# Editing an antibody Fv against a Piscirickettsiaceae plasmid stabilization protein

The starting design is an antibody Fv that sits across a largely helical face of a plasmid stabilization protein from Piscirickettsiaceae.

Target: MIQIILTVKARDDLVRLRQFLAEENQQAARKAMAVLVEAIDSLADFPEIGKSVDSLPDMRVLTKSFGKTGYKIYYRWIPSLTKVLILTIKHQKEH

Starting design: VH: EVQLVESGGGLVQPGGSLKLSCAASGFIPYPYSINWVRQAPGKGLEWVARIDILYVFDDTYYADSVKDRFTISRDDSKNTAYLQMNNLKTEDTAVYYCARFSPPGRRPEQYWGQGTLVTVSS VL: QTVVTQEPSLTVSPGGTVTLTCGSSTGAVTTGNYANWVQQKPGQAPRGLIGSTSNRLSGTPARFSGSLLGGKAALTLSGVQPEDEAEYYCLLRLDDYDVFGGGTKLTVL

A model of the two together, with the target as the first chain:
């Protein structure tokens, strides 16, 4: 019963990340986004699988590789509400 | 429990159009997929179209036999998916089923409707 | 265009074991094809049995199992019951579309 909620920032991140890949290959963009969405959705079953962030005690990072690249999914697991809140999503090389 | 009900089938002449609906009852969280599958009389199942609903993305896929004639879409406010069928041909005559699939990576679920008959005949 | 091939018909005795296969014309079937198995009895709507290669759907009897076998998706029925007489379809996800196999008519004698 864990609910996945994307913030406006996280939704915008998905669109941005897809558009970046789609400039070169629409099919690869679809596949990469499907893999990324699958990783986000897995947090409904495994909300604690992401690595804790020391400087932000409620934040976790799930890293998902795709070929030679990957994505970082920053989220909070809120057990009292049975919710996972997806905060931001970045390519591995972003800061 | 998710239940699916198709509607919009009927008799239509070649070259005509129909819009099928697949209404769902029950909660369906993102992400999910809706498929249209048809079965001509006495024949096997044929996959027609799929829409993947991936939070902010709707990705659509079509069988070659219906590409450019059929359009799959959805309306979240009505919990309903649609199949717009244009330029219908006699070989499109079939029972049309909608089916909801969970995405890859979750425990899979499938829900099937009971189908709606489309007859394309002069 | 990819063709998905299933045995047209198979016969098994009650209590027996049978394996249905689902092969792709373009290569080995892998977990990346997310094979689904669907049962259909005469005059009825299809019913899902197995998703994502091996995962039993809710309500699927334990005698049904899915796997990959020799580069094909496989549906194994162990301890077949008379009510398992039906047509069985596999559905493979490919890059740009999905494809049903032609179906296997399973007769229980």
């Amino acid at each position: 019963m864990i609910q996945i909620i994307l913030t406006v920032k996280a939704r915008d991140d998905l669109v941005r990340l897809r558009q970046f890949l789609a400039e070169e290959n629409q099919q690869a963009a679809r596949k990469a986004m499907a893999v990324l969405v699958e990783a986000i959705d897995s947090l409904a079953d495994f909300p604690e699988i992401g690595k804790s962030v020391d400087s932000l005690p409620d934040m976790r990072v799930l890293t998902k590789s795709f070929g030679k690249t990957g994505y970082k999914i920053y989220y909070r697991w809120i057990p009292s509400l049975t919710k996972v809140l997806i905060l931001t999503i970045k390519h591995q090389k972003e800061h | 429990e998710v239940q699916l009900v198709e509607s919009g089938g009927g008799l239509v002449q070649p070259g005509g159009s129909l819009k099928l609906s697949c209404a769902a009852s029950g909660f369906i969280p993102y992400p999910y997929s809706i498929n249209w599958v048809r079965q001509a009389p006495g024949k096997g199942l044929e996959w027609v179209a799929r829409i993947d609903i991936l939070y902010v993305f709707d990705d659509t896929y079509y069988a070659d036999s219906v590409k450019d004639r059929f359009t799959i879409s959805r309306d979240d406010s009505k919990n309903t998916a649609y199949l717009q069928m244009n330029n219908l041909k006699t070989e499109d005559t079939a029972v049309y089923y909608c089916a909801r699939f969970s995405p890859p990576g979750r425990r899979p679920e499938q829900y099937w409707g009971q189908g709606t008959l489309v007859t394309v005949s002069s | 265009q990819t063709v998905v091939t299933q045995e047209p018909s198979l016969t098994v005795s009650p209590g027996g074991t049978v394996t249905l296969t689902c092969g792709s014309s373009t290569g080995a079937v892998t977990t990346g094809n997310y094979a689904n198995w669907v049962q259909q009895k005469p005059g009825q709507a299809p019913r899902g049995l197995i998703g994502s290669t091996s995962n039993r759907l809710s309500g699927t009897p334990a005698r049904f199992s899915g796997s990959l076998l020799g580069g094909k998706a496989a549906l194994t029925l162990s301890g077949v019951q008379p009510e398992d007489e039906a047509e069985y379809y596999c559905l493979l996800r490919l890059d740009d579309y999905d494809v049903f196999g032609g179906g296997t008519k399973l007769t229980v004698l």

Binder residues carry H: or L: for the heavy or light chain and are numbered sequentially along each, while target residues have no prefix. All structures and effects on binding are computed, not measured.

CDR-H2 supplies the hydrophobic centre. H:Leu54 rests on Ala34 and Val37, H:Tyr55 reaches Ile4, Leu6, Val37 and Ile40, and H:Val56 and H:Phe57 cover Leu14 and Val15. Nearby, H:Pro31 lies against Val37 and Asp41. Salt bridges surround this patch, joining H:Asp59 to Arg18, L:Asp95 to Lys31 and H:Arg106 to Asp41.

Each design is made from, and compared with, the best so far, called the incumbent.

## H:p.Phe57Trp

Replacing H:Phe57 with tryptophan leaves predicted affinity about the same. The larger ring keeps Leu14, Arg18 and Met33 but loses Val15. Elsewhere, H:Tyr55 gains a hydrogen bond to Asp41, while H:Pro31 and H:Leu54 slip off Val37. The gains and losses may cancel, and phenylalanine stays.

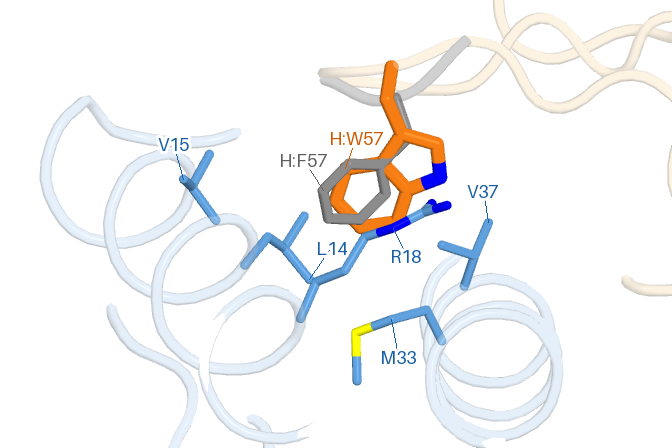
H:p.Phe57Trp beside Leu14, Val15, Arg18 and Met33, with the old side chain gray, the new one orange and target residues blue. Dashes in these pictures mark polar contacts in a single prediction; only those that persist from model to model count as bonds in the text.

## H:p.Tyr32His

Histidine in place of H:Tyr32 is predicted to stabilize the complex, and this design becomes the incumbent. Neither side chain touches the target steadily, so the contacts do not explain the gain. An indirect effect on the shape of CDR-H1 is possible.

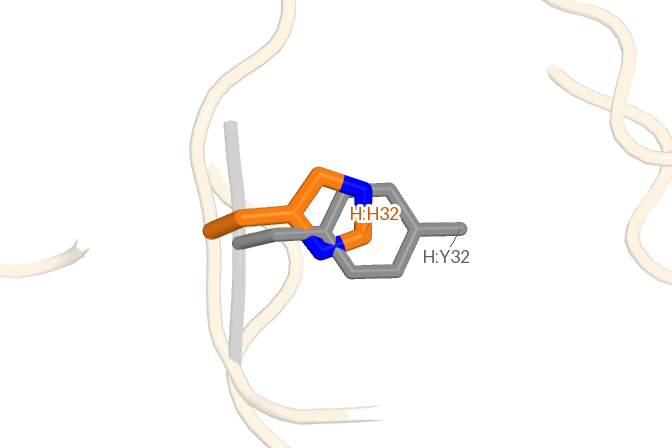
H:p.Tyr32His, with no target residue close enough to draw.

## H:p.Pro103Asn/H:p.Arg106Pro/L:p.Asp98Trp

With H:Asn103, H:Pro106 and L:Trp98 introduced together, the modelled interface deteriorates. H:Arg106 had paired with Asp41, whereas proline merely leans on Asp45, and the other new residues find no lasting partner. The lost salt bridge is a plausible cause, though the edits cannot be separated here. None is kept.

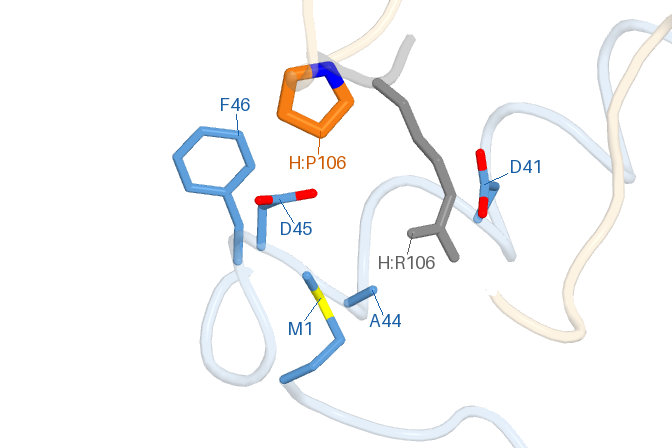
H:p.Arg106Pro with Asp41, Ala44, Asp45 and Phe46.

## L:p.Asp98Ser

Changing L:Asp98 to serine makes no appreciable difference to the modelled interaction. This CDR-L3 position has no steady target contact in either form, suggesting that its charge matters little. The incumbent stands.

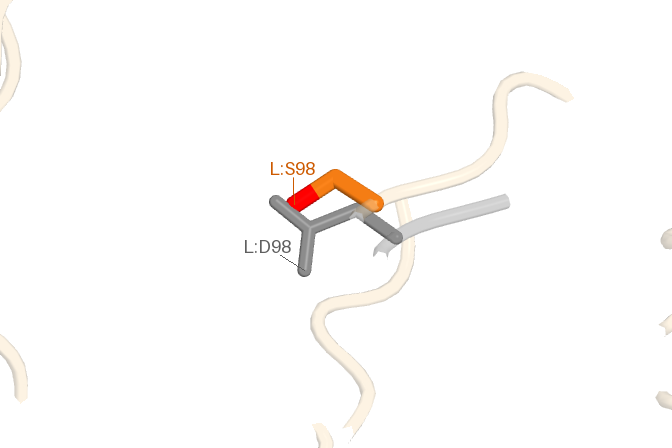
L:p.Asp98Ser, with no target residue within drawing range.

## H:p.Arg106Leu

Leucine for H:Arg106 is expected to reduce affinity and is dropped. It finds a nonpolar partner in Phe46 but gives up the salt bridge to Asp41, and H:Val56 loses Val15. Hydrophobic contact seems a poor substitute for charge pairing along this acidic stretch.

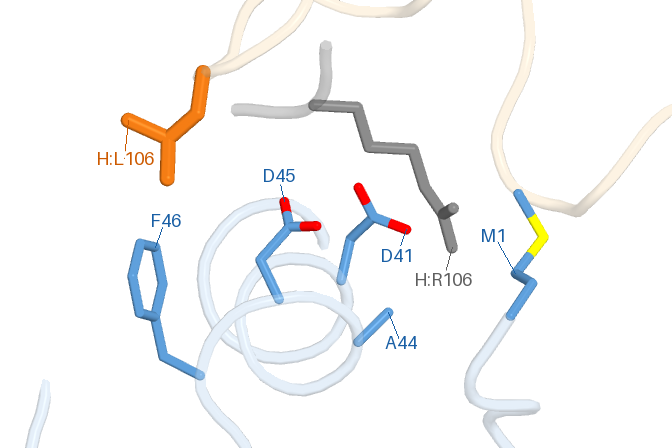
H:p.Arg106Leu near Asp41, Asp45 and Phe46.

## H:p.Tyr30Phe

The modelled interaction gets weaker when H:Tyr30 becomes phenylalanine, so tyrosine stays. Both rings only graze Asp41. The missing hydroxyl may have suited these polar surroundings, but no change in contacts accounts for the result.

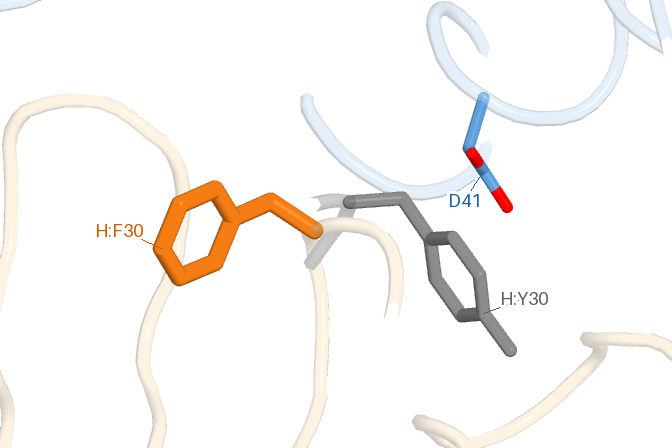
H:p.Tyr30Phe beside Asp41.

## H:p.Tyr55Trp/H:p.Phe57Val/L:p.Asp95His

The design combining H:Trp55, H:Val57 and L:His95 is expected to be a much weaker binder and is set aside. Tryptophan adds Leu14 to the tyrosine's contacts, but valine no longer reaches Met33, and histidine lies against Gln27 and Lys31 without the aspartate's salt bridge. H:Leu54 also loses Ala34, and H:Val56 loses Leu14 and Val15. Both a disturbed CDR-H2 and the missing charge could contribute.

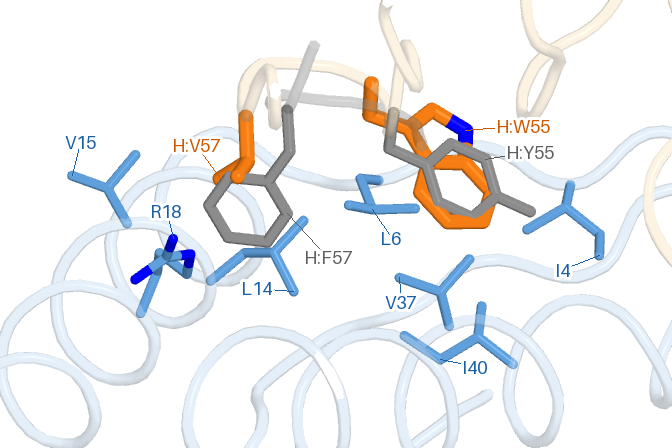
H:p.Tyr55Trp/H:p.Phe57Val among Ile4, Leu6, Leu14, Val15, Arg18, Val37 and Ile40.

## H:p.Leu54Val

Shortening H:Leu54 to valine is predicted to destabilize the complex severely, and the incumbent is unchanged. Leucine lay against Ala34 and Val37, but the variant cannot be placed reliably, so its contacts are unknown. Valine branches next to the backbone and may hinder the conformation this loop needs.

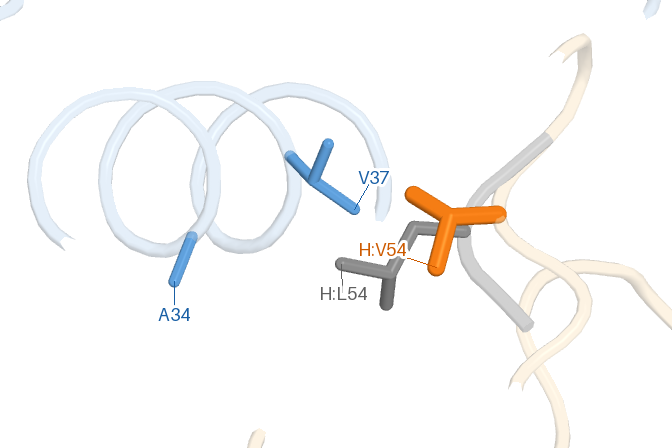
H:p.Leu54Val with Ala34 and Val37.

## H:p.Tyr30Trp

Enlarging H:Tyr30 to tryptophan is expected to reduce affinity. Where tyrosine brushed Asp41, the indole reaches Met1 at the target's N terminus. That added contact does not explain the decline, though the bulk may be awkward for CDR-H1. The edit is not kept.

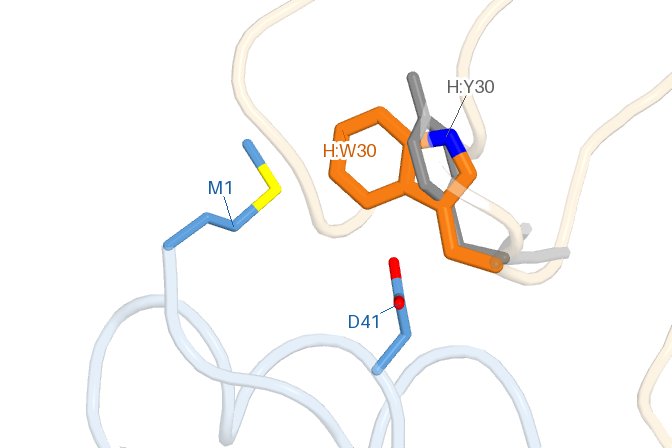
H:p.Tyr30Trp with Met1 and Asp41.

## H:p.Leu54Asp

With aspartate replacing H:Leu54, the modelled interface deteriorates sharply, and the edit is discarded. Aspartate keeps Val37 but loses Ala34, while H:Val56 comes off Val15 and H:Phe57 off Met33. A new backbone hydrogen bond between H:Tyr55 and Arg11 does not compensate. Holding a carboxylate against a nonpolar surface probably carries a heavy desolvation cost.

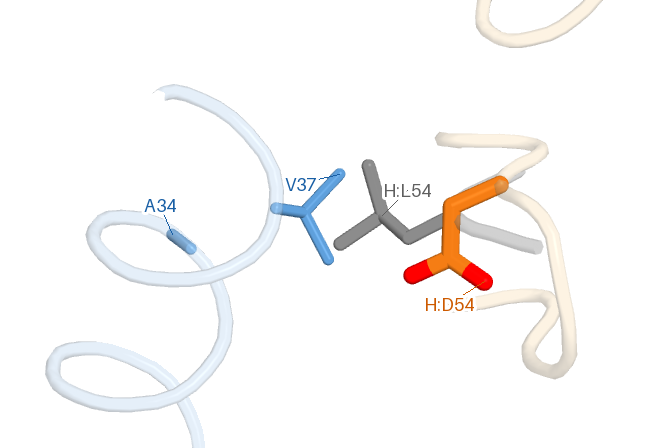
H:p.Leu54Asp facing Ala34 and Val37.

## H:p.Tyr55Arg/H:p.Phe57Ile/H:p.Asp59Arg

Introducing H:Arg55, H:Ile57 and H:Arg59 makes the modelled interaction far weaker, and none is carried forward. No trustworthy binding arrangement emerges. The edits remove the aromatic rings of the hydrophobic centre and put a positive charge where aspartate paired with Arg18, and any of them could be responsible.

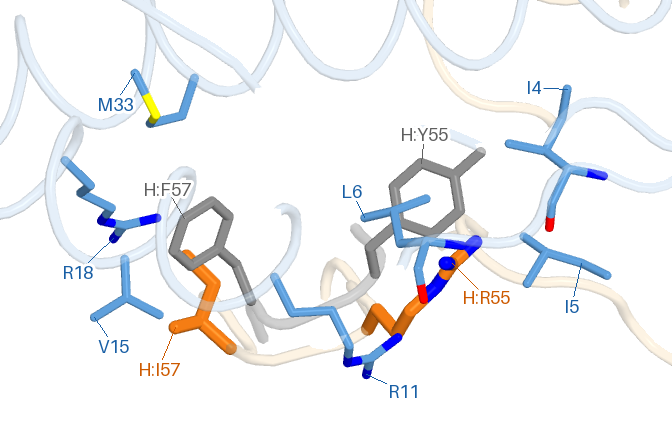
H:p.Tyr55Arg/H:p.Phe57Ile laid onto the earlier design's pose, near Ile4, Leu6, Arg11, Val15, Arg18 and Met33.

## H:p.Tyr30Ala/H:p.Gly105Arg/H:p.Arg106Ser

Together, H:Ala30, H:Arg105 and H:Ser106 are expected to enhance affinity, and all three enter the incumbent. H:Gly105 had offered a backbone hydrogen bond to Glu38. Arginine there takes over the Asp41 salt bridge from its neighbour, which as serine now hydrogen-bonds to Asp45. H:Pro103 settles against Asp41, H:Pro104 meets Glu38, and L:Tyr34 gains a hydrogen bond to Glu38.

H:Ala30 gives up the tyrosine's marginal contact with Asp41. Broader engagement of the acidic surface probably drives the gain, but this design cannot apportion credit.

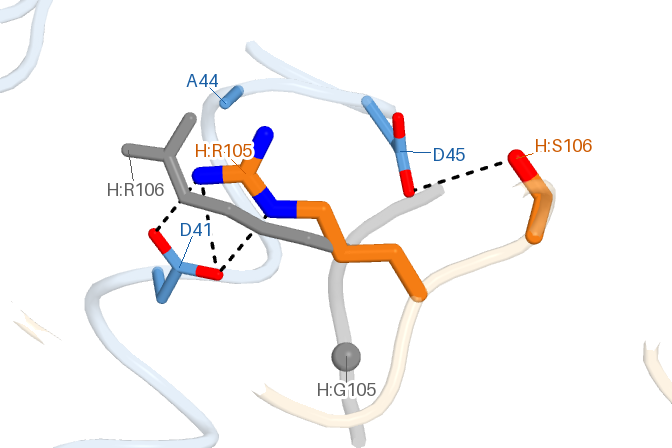
H:p.Gly105Arg/H:p.Arg106Ser with Asp41, Ala44 and Asp45, the old binder laid onto the new pose.

## H:p.Tyr55Met

Methionine at H:Tyr55 is predicted to destabilize the complex, so tyrosine remains. It retains Leu6, Val37 and Ile40 and adds Asp41, yet H:Val56 loses Val15, and H:Pro103 and H:Pro104 lose Asp41 and Glu38. The rigid ring may seat the neighbouring loops better than a flexible chain does.

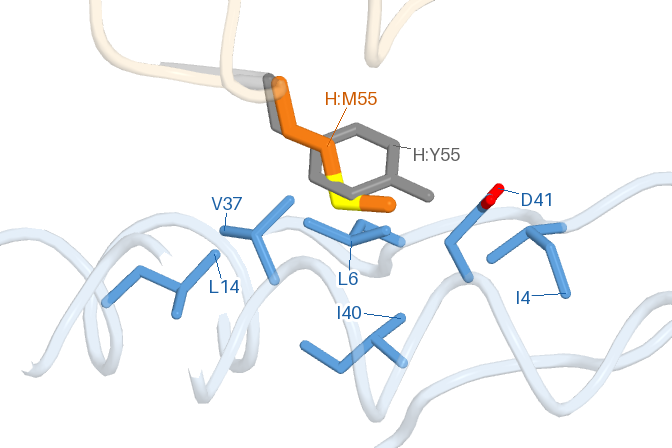
H:p.Tyr55Met among Leu6, Val37, Ile40 and Asp41.

## H:p.Leu54Gly

The modelled interface improves when H:Leu54 becomes glycine, giving a new incumbent. Glycine leaves Ala34 and only skims Val37, and H:Val56 loses Val15, but H:Tyr55 gains a backbone hydrogen bond to Arg11.

The aspartate variant made that bond too, so the bond alone is not enough. Glycine may let the loop settle without the charge of aspartate or the branching of valine, although those were tried on an earlier incumbent.

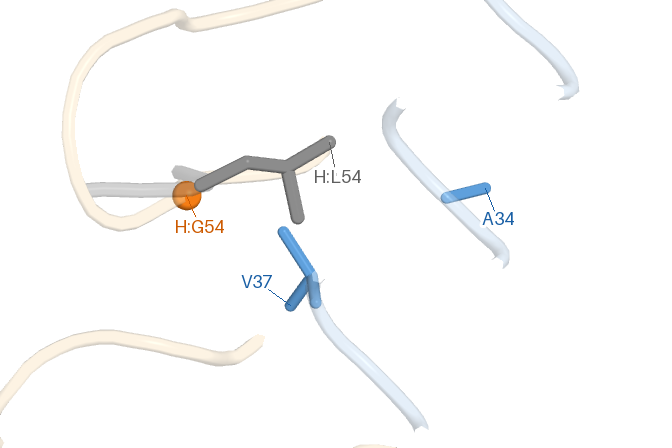
H:p.Leu54Gly opposite Ala34 and Val37.

## H:p.Asp59Thr

With threonine instead of H:Asp59, the design is expected to be a weaker binder and is not retained. Contact with Arg30 survives, but the salt bridge to Arg18 goes, as does one between L:Asp96 and Arg30. This basic patch appears to need a negative charge, which a hydroxyl cannot supply.

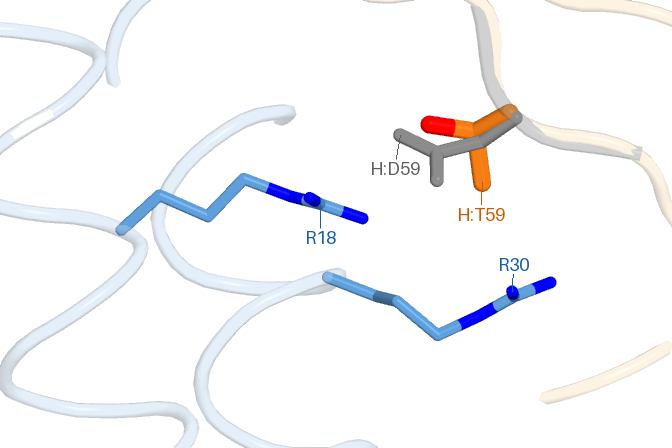
H:p.Asp59Thr with Arg18 and Arg30.

## H:p.Tyr55Lys/L:p.Tyr34Leu/L:p.Asp96Asn

Combining H:Lys55, L:Leu34 and L:Asn96 is expected to reduce affinity greatly, and the incumbent stands. The variant has no dependable placement, leaving only the old contacts to reason from. Lysine would bring charge among Leu6, Val37 and Ile40, leucine lacks the hydroxyl for bonding to Glu38, and asparagine cannot form a salt bridge with Arg30. Their separate costs are unknown.

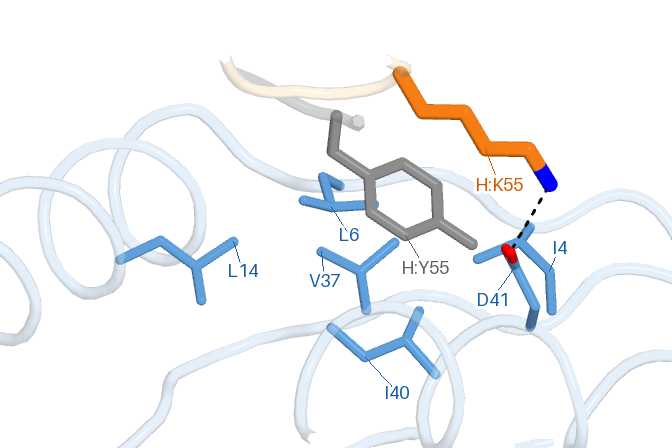
H:p.Tyr55Lys with Ile4, Leu6, Leu14, Val37, Ile40 and Asp41.

## H:p.Arg105Gly

Returning H:Arg105 to glycine weakens the modelled interaction, so arginine stays. The Asp41 salt bridge disappears, H:Pro103 and H:Pro104 lose their contacts, and H:Ser106 trades a hydrogen bond with Asp45 for one with Asp41. A new backbone hydrogen bond between H:Arg107 and Asp45 does not make up the difference. This reversal isolates the arginine and suggests that it contributed to the earlier combined gain.

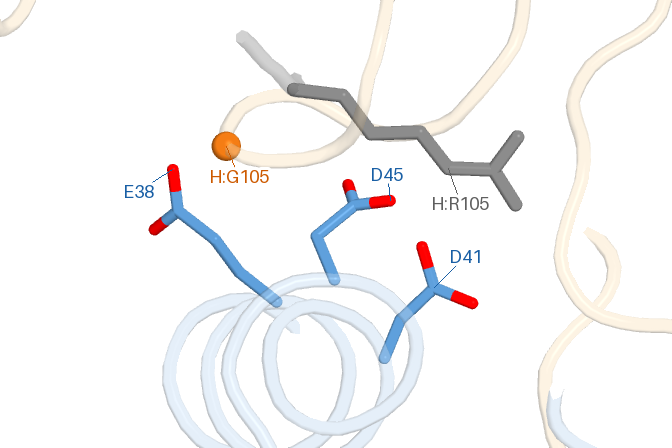
H:p.Arg105Gly near Glu38, Asp41 and Asp45.

## H:p.Pro31Tyr

Tyrosine in place of H:Pro31 is predicted to destabilize the complex greatly and is rejected. It keeps Val37 and Asp41 and adds Glu38, while L:Tyr34 stops resting against Glu38 and H:Thr60 gains a backbone hydrogen bond to Arg30. These shifts hardly explain so large a loss. Proline's compact, constrained ring may be important for shaping CDR-H1.

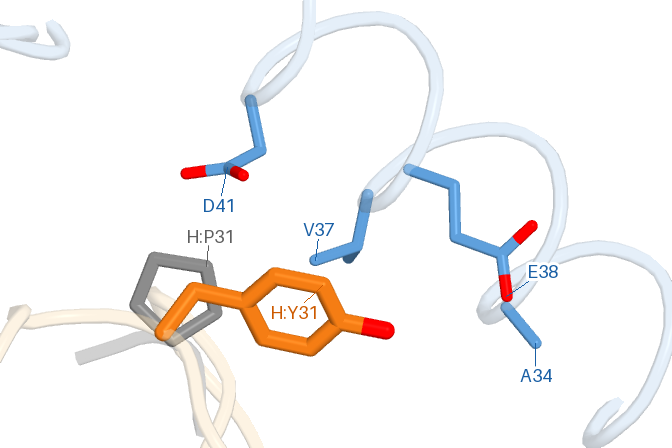
H:p.Pro31Tyr with Ala34, Val37, Glu38 and Asp41.

## The final design and what the target wants

The best design is the incumbent established by H:p.Leu54Gly. It carries H:p.Tyr30Ala/H:p.Tyr32His/H:p.Leu54Gly/H:p.Gly105Arg/H:p.Arg106Ser, has a confidently modelled interface, and is expected to be a much stronger binder than the starting design.

Final design: VH: EVQLVESGGGLVQPGGSLKLSCAASGFIPAPHSINWVRQAPGKGLEWVARIDIGYVFDDTYYADSVKDRFTISRDDSKNTAYLQMNNLKTEDTAVYYCARFSPPRSRPEQYWGQGTLVTVSS VL: QTVVTQEPSLTVSPGGTVTLTCGSSTGAVTTGNYANWVQQKPGQAPRGLIGSTSNRLSGTPARFSGSLLGGKAALTLSGVQPEDEAEYYCLLRLDDYDVFGGGTKLTVL

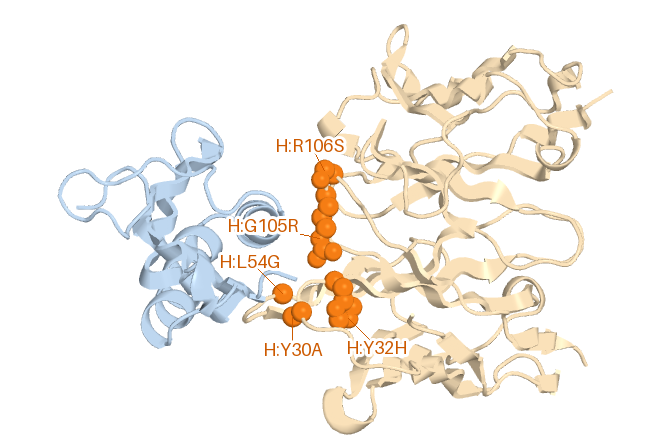
The whole final complex, with the target pale blue, the binder pale orange and side chains that differ from the start as orange spheres.

At the hydrophobic centre, the predictions favor aromatic side chains: H:Tyr55 against Leu6, Val37 and Ile40, and H:Phe57 against Leu14, Val15 and Met33, where tryptophan does about as well. H:Val56 lies between them on Arg11 and Leu14. Loop shape seems to matter too, with glycine preferred at H:54 and proline at H:31. H:His32 helps without any steady contact, while the separate effect of H:Ala30 is unknown.

Around that centre, they favor complementary charges and hydrogen bonds. The basic side, formed by Arg18, Arg30 and Lys31, is met by H:Asp59, L:Asp96 and L:Asp95. The acidic side takes H:Arg105 at Asp41, H:Ser106 at Asp45 and L:Tyr34 at Glu38, with H:Pro103 and H:Pro104 lying alongside.

The predictions argue against valine or aspartate at H:54, methionine and probably charged residues at H:55, phenylalanine or tryptophan at H:30, and tyrosine at H:31. They also disfavor giving up a salt bridge without replacing it, even in exchange for a new hydrophobic contact.